# Reading a minibinder interface, mutation by mutation

A tyrosine, flanked by a lysine and a proline, sits on a loop of our target, a DUF3291 domain-containing protein from Paracoccaceae. The site it belongs to spans loops, strands and helices, and mixes nonpolar side chains with charged ones. What should a binder offer such a surface?

Target sequence: MHLAQFNIALAKYPLDDPRMADFMNNVGRMKALAARSPGFLWQFKEDGADEVILGDPLMTWTLSLWESPEALAHFAFRTAHRQFFRRRAEWFPVLDHNWLVLWEIEEGVRPTLEEALDRKARMDRDGPGMHAFGWERFAHLGDLRSRADL

Starting minibinder, 73 residues: SAREQRERLKRLARRIHERAGELLDRSGSPAGERKYRRARRAFYDFLVRYLANRRRPYEETERDLRRVYALVE

Co-folded model of the target and the binder:
């Protein structure tokens, strides 16, 4: 089994606002870092049109596929991505729903955006379960996450 | 055109974001913050549905977005 990751968030400010500059200047670098990280399999790349149109003050998202939860956790919390992640509250409001959706997927299968959004909706409605979950599913990775959350 | 329709949706979405920001800026109270959070959640949910069904008729999409706008009025 492989691990699918979907992350979606609304920015505090329009993406061209100076307060978003550090986020916007570094998001591409973080996607490139993921692509060269051990256990990385794939990430959704859009032509840019639809994401840019609705994300033009508002929405960012990622969809990626990893060999294991350990691989994703290492990229997320033990690389240069850690410092980028620690600054997330500067750019994104705290919301009362899930930003991150994880699920297990069969080897050789790739997730679609439609599937990711359905699993997000189900997780928001029903909470975590077999259909979608967060990092709580992998309690043994808690040390990695807690150090990133400082 | 499809381009013109997308631009209209984008302008309405930006206007919702600006009005939500005004709610937050004027809020010196928990009630104002709750209204802001509700509006942001509804807008977030709209955007998630929009991405999930990009083949949806424009009129339905615009109608749903205007319902979100009503929350920030």
């Amino acid at each position: 089994m492989h691990l699918a990751q979907f992350n979606i968030a609304l920015a505090k400010y329009p993406l061209d606002d100076p307060r978003m500059a550090d986020f916007m200047n570094n998001v591409g670098r973080m996607k490139a870092l993921a692509a060269r990280s051990p256990g990385f399999l794939w990430q959704f790349k859009e032509d840019g049109a639809d994401e840019v149109i609705l994300g033009d003050p508002l929405m960012t998202w990622t969809l990626s596929l990893w060999e294991s939860p350990e691989a994703l956790a290492h990229f997320a919390f033990r690389t240069a991505h850690r410092q980028f992640f620690r600054r997330r509250a500067e750019w994104f409001p705290v919301l009362d729903h899930n930003w991150l959706v994880l699920w297990e997927i069969e080897e050789g299968v790739r997730p679609t955006l439609e599937e990711a959004l359905d699993r997000k909706a189900r997780m928001d409605r029903d909470g975590p379960g077999m259909h979608a979950f967060g990092w709580e599913r992998f309690a043994h990775l808690g040390d990695l996450r807690s150090r990133a959350d400082l | 055109s499809a381009r013109e329709q997308r631009e209209r949706l984008k302008r309405l979405a930006r206007r919702i974001h600006e009005r939500a920001g005004e709610l937050l800026d004027r809020s010196g109270s928990p009630a104002g913050e709750r209204k802001y959070r509700r509006a942001r959640r509804a807008f977030y949910d709209f955007l998630v549905r929009y991405l999930a069904n990009r083949r949806r008729p424009y009129e339905e999409t615009e109608r749903d977005l205007r319902r979100v706008y009503a929350l920030v009025e």

Every structure and outcome described here is predicted by a model, and none is measured in an experiment.

At the start, binder helix 1 lies against target P14, I53, P57 and L58. Helix 2 sets Y44 against the target strand running from I8 to L10, and L47 against target L54 and M59. Each step tests a mutation on the best design so far, the incumbent.

## 1. R37N

Binder R37, on helix 2, only grazes target V94 and L95. What happens if it becomes a short, neutral asparagine?

Result: R37N is expected to make little difference, and the starting design stays. The asparagine finds no lasting partner. Elsewhere, binder L51 replaces V48 against target L117, and binder K10 leaves target I53. The arginine seems to contribute little.

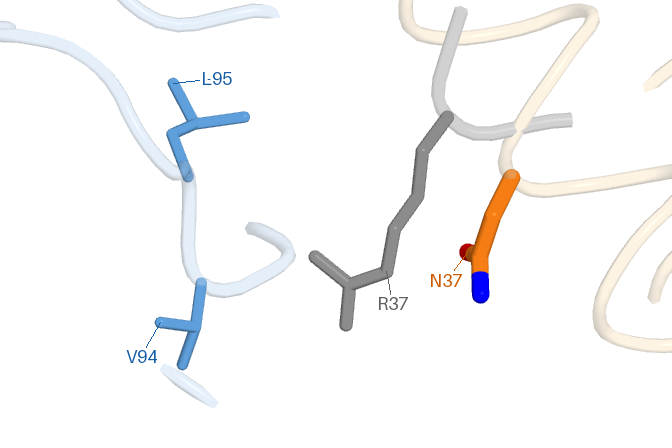
R37N beside target V94 and L95, with the old side chain in gray, the new one in orange and target residues in blue. The close-ups each come from a single predicted structure, whose polar contacts are dashed; the text follows the consensus of the predictions, so the two can differ.

## 2. V48M

Binder V48, on helix 2, rests against target L117. How does a longer, flexible methionine fare?

Result: Predicted binding is about the same, so V48M is set aside. Methionine reaches target K120, while binder L51 takes over L117. Binder K10 loses target I53, and binder Y44 loses its hydrogen bond to the target I8 backbone. Gains and losses may cancel.

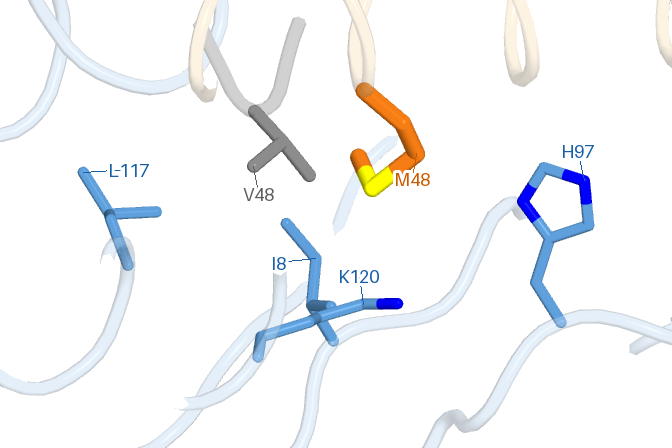
V48M with target I8, H97, L117 and K120.

## 3. L47K

What if binder L47, which helix 2 presents to target L54 and M59, becomes lysine?

Result: L47K is expected to hurt, and the incumbent stands. The variant cannot be placed reliably on the target, so its contacts are unknown. A likely cost is bringing a charged amine between nonpolar side chains.

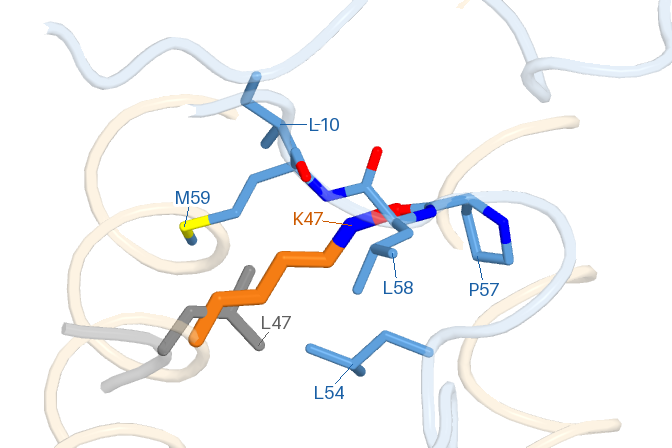
L47K among target L10, L54, P57, L58 and M59.

## 4. R54V

Binder R54 lies in a loop, just brushing target D50 and L113. What does valine do here?

Result: The R54V variant is expected to be a weaker binder and is dropped. It has no dependable bound arrangement, and the arginine's faint contacts do not explain why. Perhaps a β-branched residue suits the loop poorly.

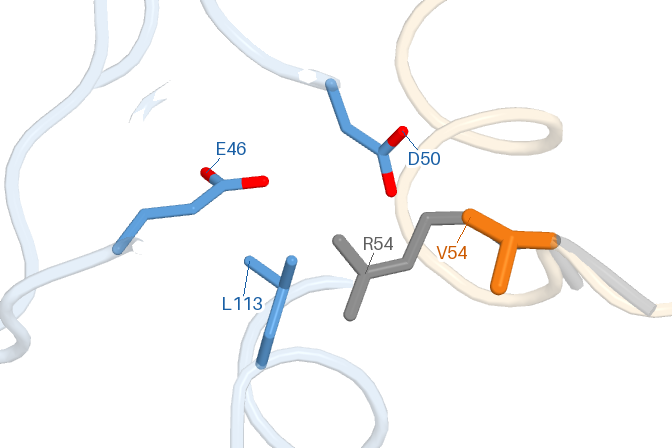
R54V, laid onto the earlier design's pose, with target E46, D50 and L113.

## 5. L47I

Suppose binder L47 becomes its isomer, isoleucine. Does the position of the branch matter?

Result: L47I is expected to neither help nor hurt, and leucine stays. Isoleucine meets the same target residues, L54 and M59. Set beside step 3, this suggests that nonpolar character matters more here than exact shape.

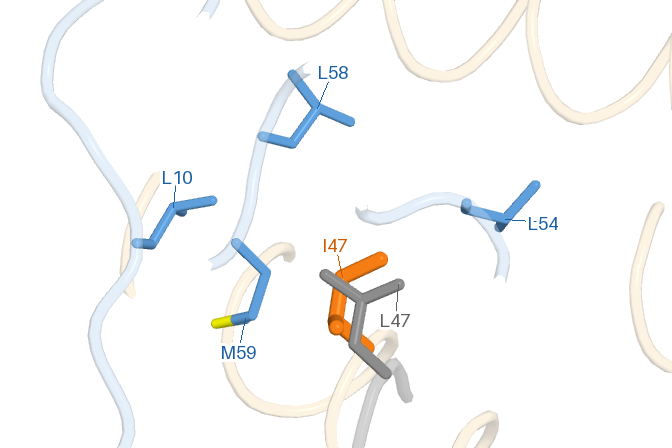
L47I with target L10, L54, L58 and M59.

## 6. Y44D

What follows when the aromatic Y44 of binder helix 2 becomes aspartate?

Result: Y44D is expected to hurt and is not kept. Tyrosine lies against target I8, A9, L10, H97 and K120 and hydrogen-bonds to the I8 backbone. With aspartate, no trustworthy placement emerges. A small carboxylate presumably cannot cover the surface that the ring does.

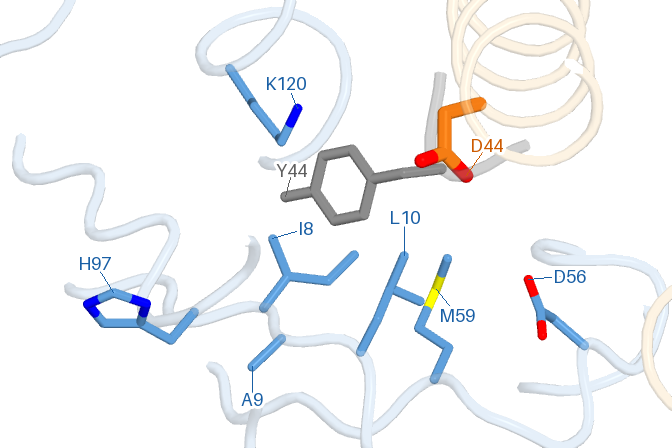
Y44D with target I8, A9, L10, D56, M59, H97 and K120.

## 7. R37L

Back at binder R37, how does a hydrophobic leucine compare?

Result: The prediction for R37L is level with the incumbent, which stays. Leucine skims target P93 instead of V94 and L95. Binder L51 gains target V52 and L117, while binder F43 and V48 lose target L58 and L117, respectively. Position 37 appears too peripheral for these swaps to matter.

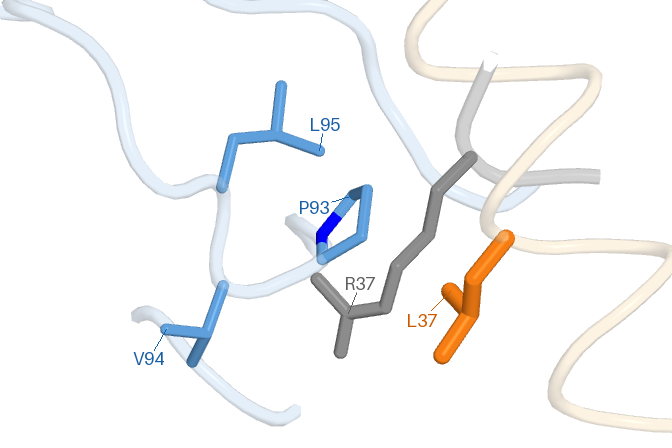
R37L near target P93, V94 and L95.

## 8. V48W

What comes of replacing binder V48 with a bulky tryptophan?

Result: No real change in binding is expected, and V48W is left behind. The binder shifts, and the indole meets target I8 and K120 rather than L117, which passes to binder L51. Binder F43 moves from target L58 to D56, and binder R54 forms a salt bridge with target E114. Binder K10 leaves target I53, and binder Y44 loses its backbone hydrogen bond. Much rearrangement can evidently yield no net gain.

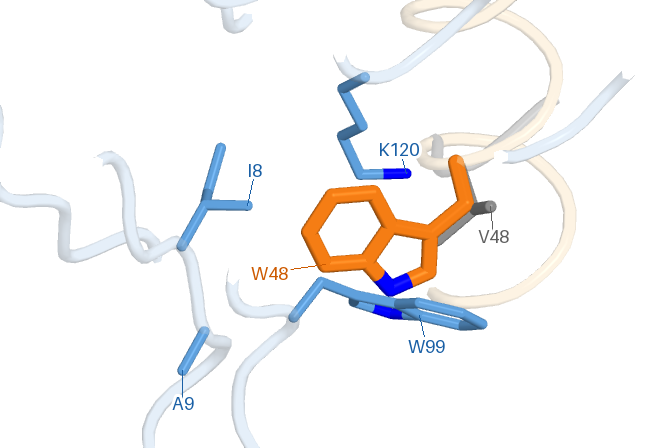
V48W, with the old binder laid onto the new pose, beside target I8, A9, W99 and K120.

## 9. F43L

Binder F43, on helix 2, leans on target L58. What happens when leucine replaces the ring?

Result: The F43L variant is expected to be a far stronger binder and becomes the incumbent. Leucine settles against target L10 instead. Binder L51 replaces V48 at target L117, and binder H17 loses target P14. The L117 exchange also occurs in neutral steps, so the likelier explanation is that the smaller aliphatic side chain fits better against the target strand.

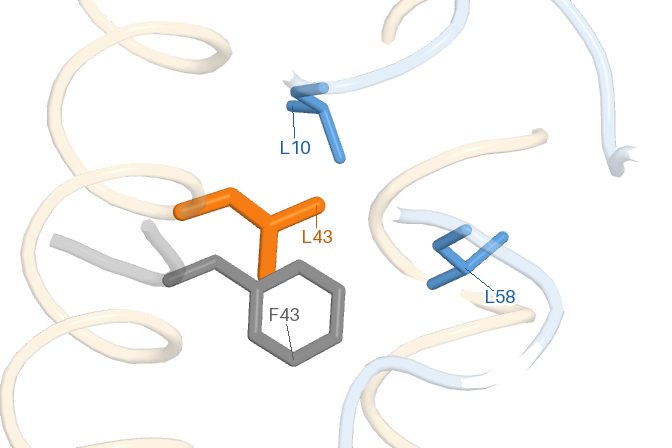
F43L with target L10 and L58.

## 10. L47K

With F43L in place, binder L47 touches target L54, G55 and M59. How does lysine fare in this setting?

Result: L47K is expected to hurt badly and is discarded. Lysine lies against target L10 and M59, where its charge is probably poorly solvated. Binder Y44 loses target A9 and its hydrogen bond to I8, and binder A52 leaves target L117. A new salt bridge from binder R54 to target D50 does not compensate.

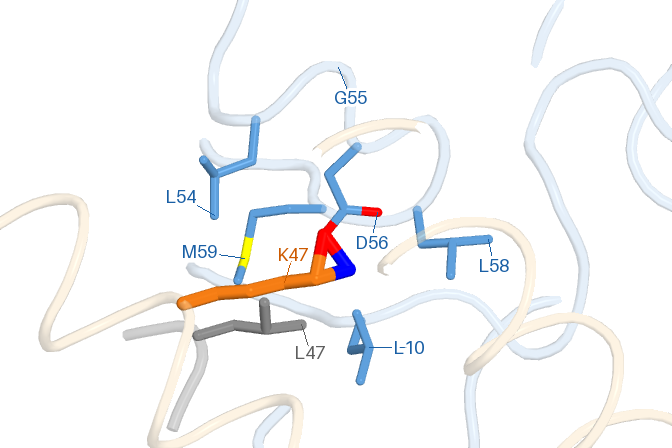
L47K among target L10, L54, G55, D56, L58 and M59.

## 11. L9Y

On helix 1, binder L9 contacts target L54. What does tyrosine bring?

Result: A far weaker binder is expected from L9Y, so leucine remains. Tyrosine holds no stable contact with the target, and binder Y50 also loses target L54, although binder H17 gains target K12. Either the ring's bulk or its hydroxyl could be disturbing the packing.

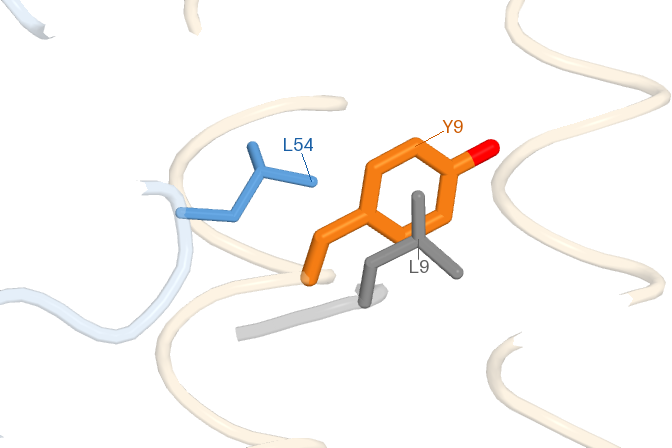
L9Y beside target L54.

## 12. L9F

And if binder L9 becomes phenylalanine, the same ring without the hydroxyl?

Result: L9F is also expected to hurt greatly, and the incumbent holds. The ring scarcely reaches target L54. Binder Y44 loses its packing with target I8 and binder A52 leaves target L117, while binder H17 gains target P14. Taken together, the aromatic variants point to size or shape as the problem.

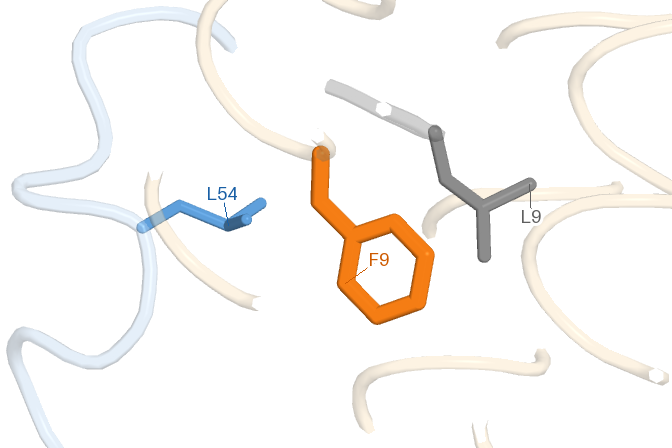
L9F beside target L54.

## 13. K10E

Binder K10, on helix 1, now lies against target L54. What does reversing its charge do?

Result: K10E leaves expected binding essentially unchanged and is not adopted. Glutamate makes only glancing contact with target I53 and L54. The lysine has no salt bridge to lose, which may explain the tolerance.

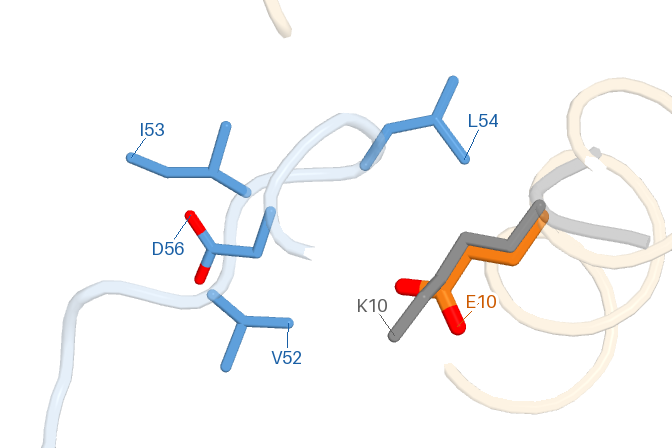
K10E with target V52, I53, L54 and D56.

## 14. H17Q

Binder H17, on helix 1, touches target L10, Y13 and L58 and hydrogen-bonds to the A11 backbone. How does glutamine compare?

Result: H17Q is expected to give a weaker binder, so histidine stays. Glutamine preserves the hydrogen bond and the contacts with target Y13 and L58, but loses L10. The flat imidazole ring seems to supply packing that a flexible amide does not.

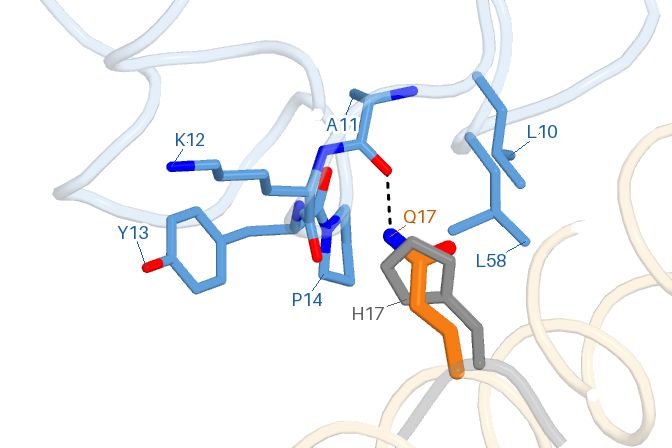
H17Q with target L10, A11, K12, Y13, P14 and L58.

## 15. Y44D

In the current incumbent, binder Y44 contacts target I8, A9, L10, M59 and K120, with hydrogen bonds to K120 and the I8 backbone. What does aspartate do now?

Result: Y44D is expected to hurt severely and is rejected. Aspartate retains only target L10 and adds a hydrogen bond to target H97, while binder A52 loses target L117. The new polar contact appears a poor exchange for the ring's broad coverage.

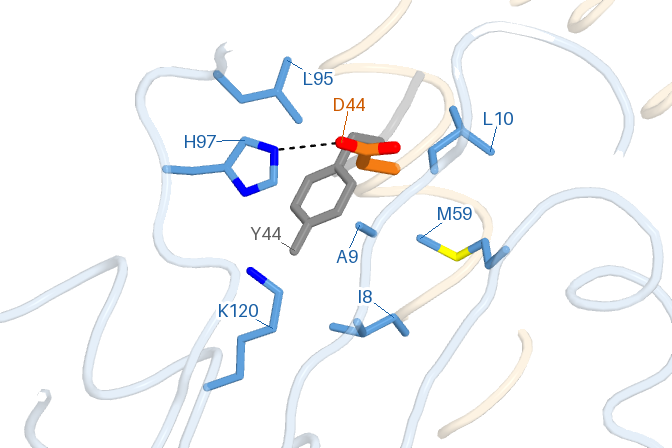
Y44D with target I8, A9, L10, M59, L95, H97 and K120.

## 16. A20L

Binder A20, on helix 1, has no persistent contact with the target. What if it grows into leucine?

Result: A20L is expected to help, and it joins F43L in the incumbent. Leucine itself only grazes target L10. Nearby, binder H17 gains target P14 and a hydrogen bond to the Y13 backbone, and binder L24 meets target K12. Binder R40 loses its packing and backbone hydrogen bond with target L10, and binder Y44 loses its bond to target I8. The benefit may be indirect, through a reseating of helix 1 on the target loop.

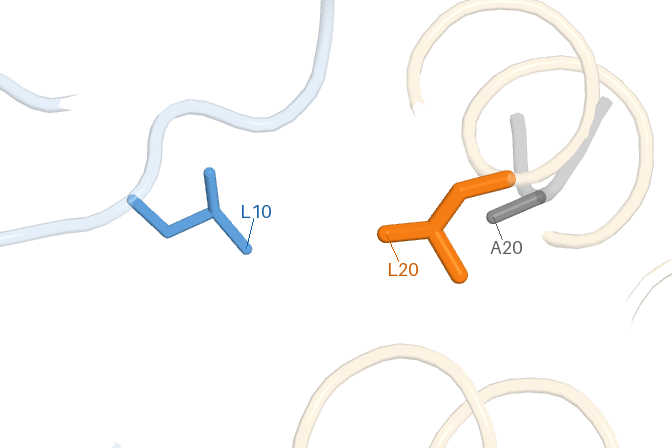
A20L, with the old binder laid onto the new pose, beside target L10.

## 17. Y36R

Binder Y36, on helix 2, lightly touches target P93. What is the effect of arginine here?

Result: The Y36R variant is expected to be a much weaker binder and goes no further. Arginine finds no steady partner, yet binder R41 gains target H97, and binder Y44 regains its packing and hydrogen bond with target I8. These contacts do not account for so large a loss. The tyrosine may support the binder's own structure.

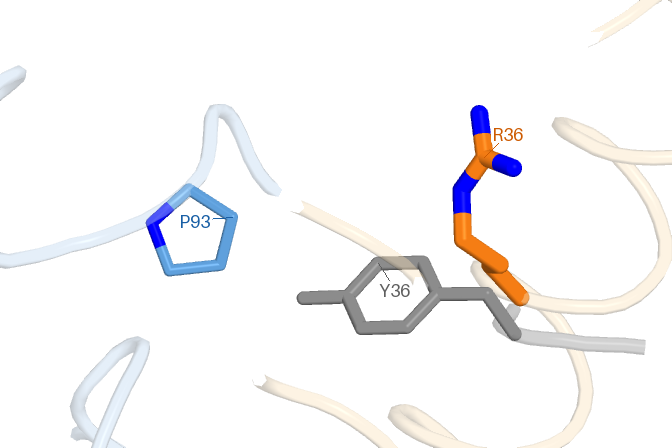
Y36R near target P93.

## 18. R40H

One helical turn along, binder R40 rests on target P93. What changes with histidine?

Result: R40H is expected to make a stronger binder and is carried forward with A20L+F43L. Histidine keeps target P93, packs against L10 and hydrogen-bonds to the L10 backbone. Binder R41 and Y44 make the same gains as in step 17, where they do not suffice, so the compact ring's hold on target L10 is the more plausible cause.

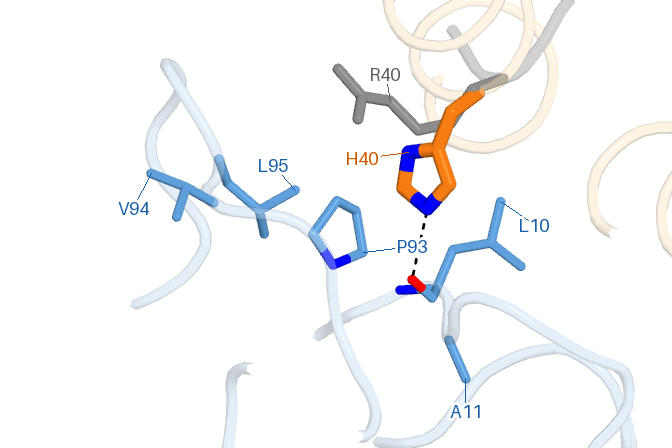
R40H with target L10, A11, P93, V94 and L95.

## 19. H17D

Binder H17 now contacts target L10, Y13, P14 and L58 and bonds to the A11 backbone. How does aspartate fare in its place?

Result: H17D is expected to hurt, leaving the incumbent unchanged. Aspartate keeps target P14 and L58 but loses L10, Y13 and the hydrogen bond, although binder L24 picks up target Y13. As with glutamine, contact with target L10 disappears, again suggesting that the ring's packing matters.

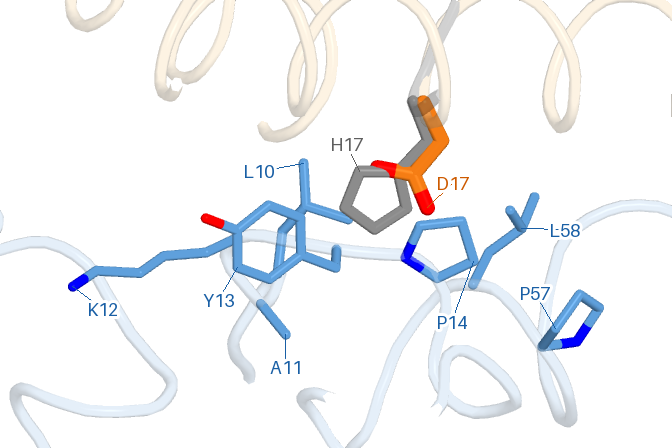
H17D with target L10, A11, K12, Y13, P14, P57 and L58.

## What does this target want from a binder?

The best design overall is A20L+R40H+F43L. It is expected to be a far stronger binder than the start, and its interface is predicted with confidence.

Final sequence: SAREQRERLKRLARRIHERLGELLDRSGSPAGERKYRRAHRALYDFLVRYLANRRRPYEETERDLRRVYALVE

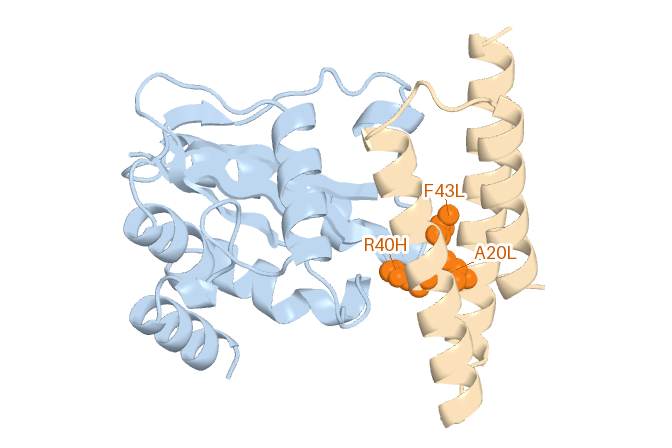
The whole final complex, with the target in pale blue, the binder in pale orange and the side chains of A20L+R40H+F43L as orange spheres.

The predictions favor a binder that gathers around target L10 and hydrogen-bonds to the nearby backbone. Every retained mutation approaches that leucine, though A20L only faintly. On binder helix 2, they favor histidine at 40, leucine over phenylalanine at 43, tyrosine at 44 to span the target strand, and leucine or isoleucine at 47 against target M59. On binder helix 1, they favor leucine at 9 and 20, and histidine at 17, which both packs and hydrogen-bonds beside target Y13.

Around this center in the final model, binder L51 and A52 cover target L117, and binder R14, D25 and R41 form salt bridges with target D16, R19 and D96, respectively. No step mutates those positions. Binder positions 10, 37 and 48 tolerate the mutations tried, without predicted gain.

The predictions disfavor lysine at binder position 47, aspartate at 44, aromatic rings at 9, and glutamine or aspartate at 17. They also favor keeping binder Y36 over arginine and R54 over valine, so a residue that hardly meets the target is not necessarily free to change.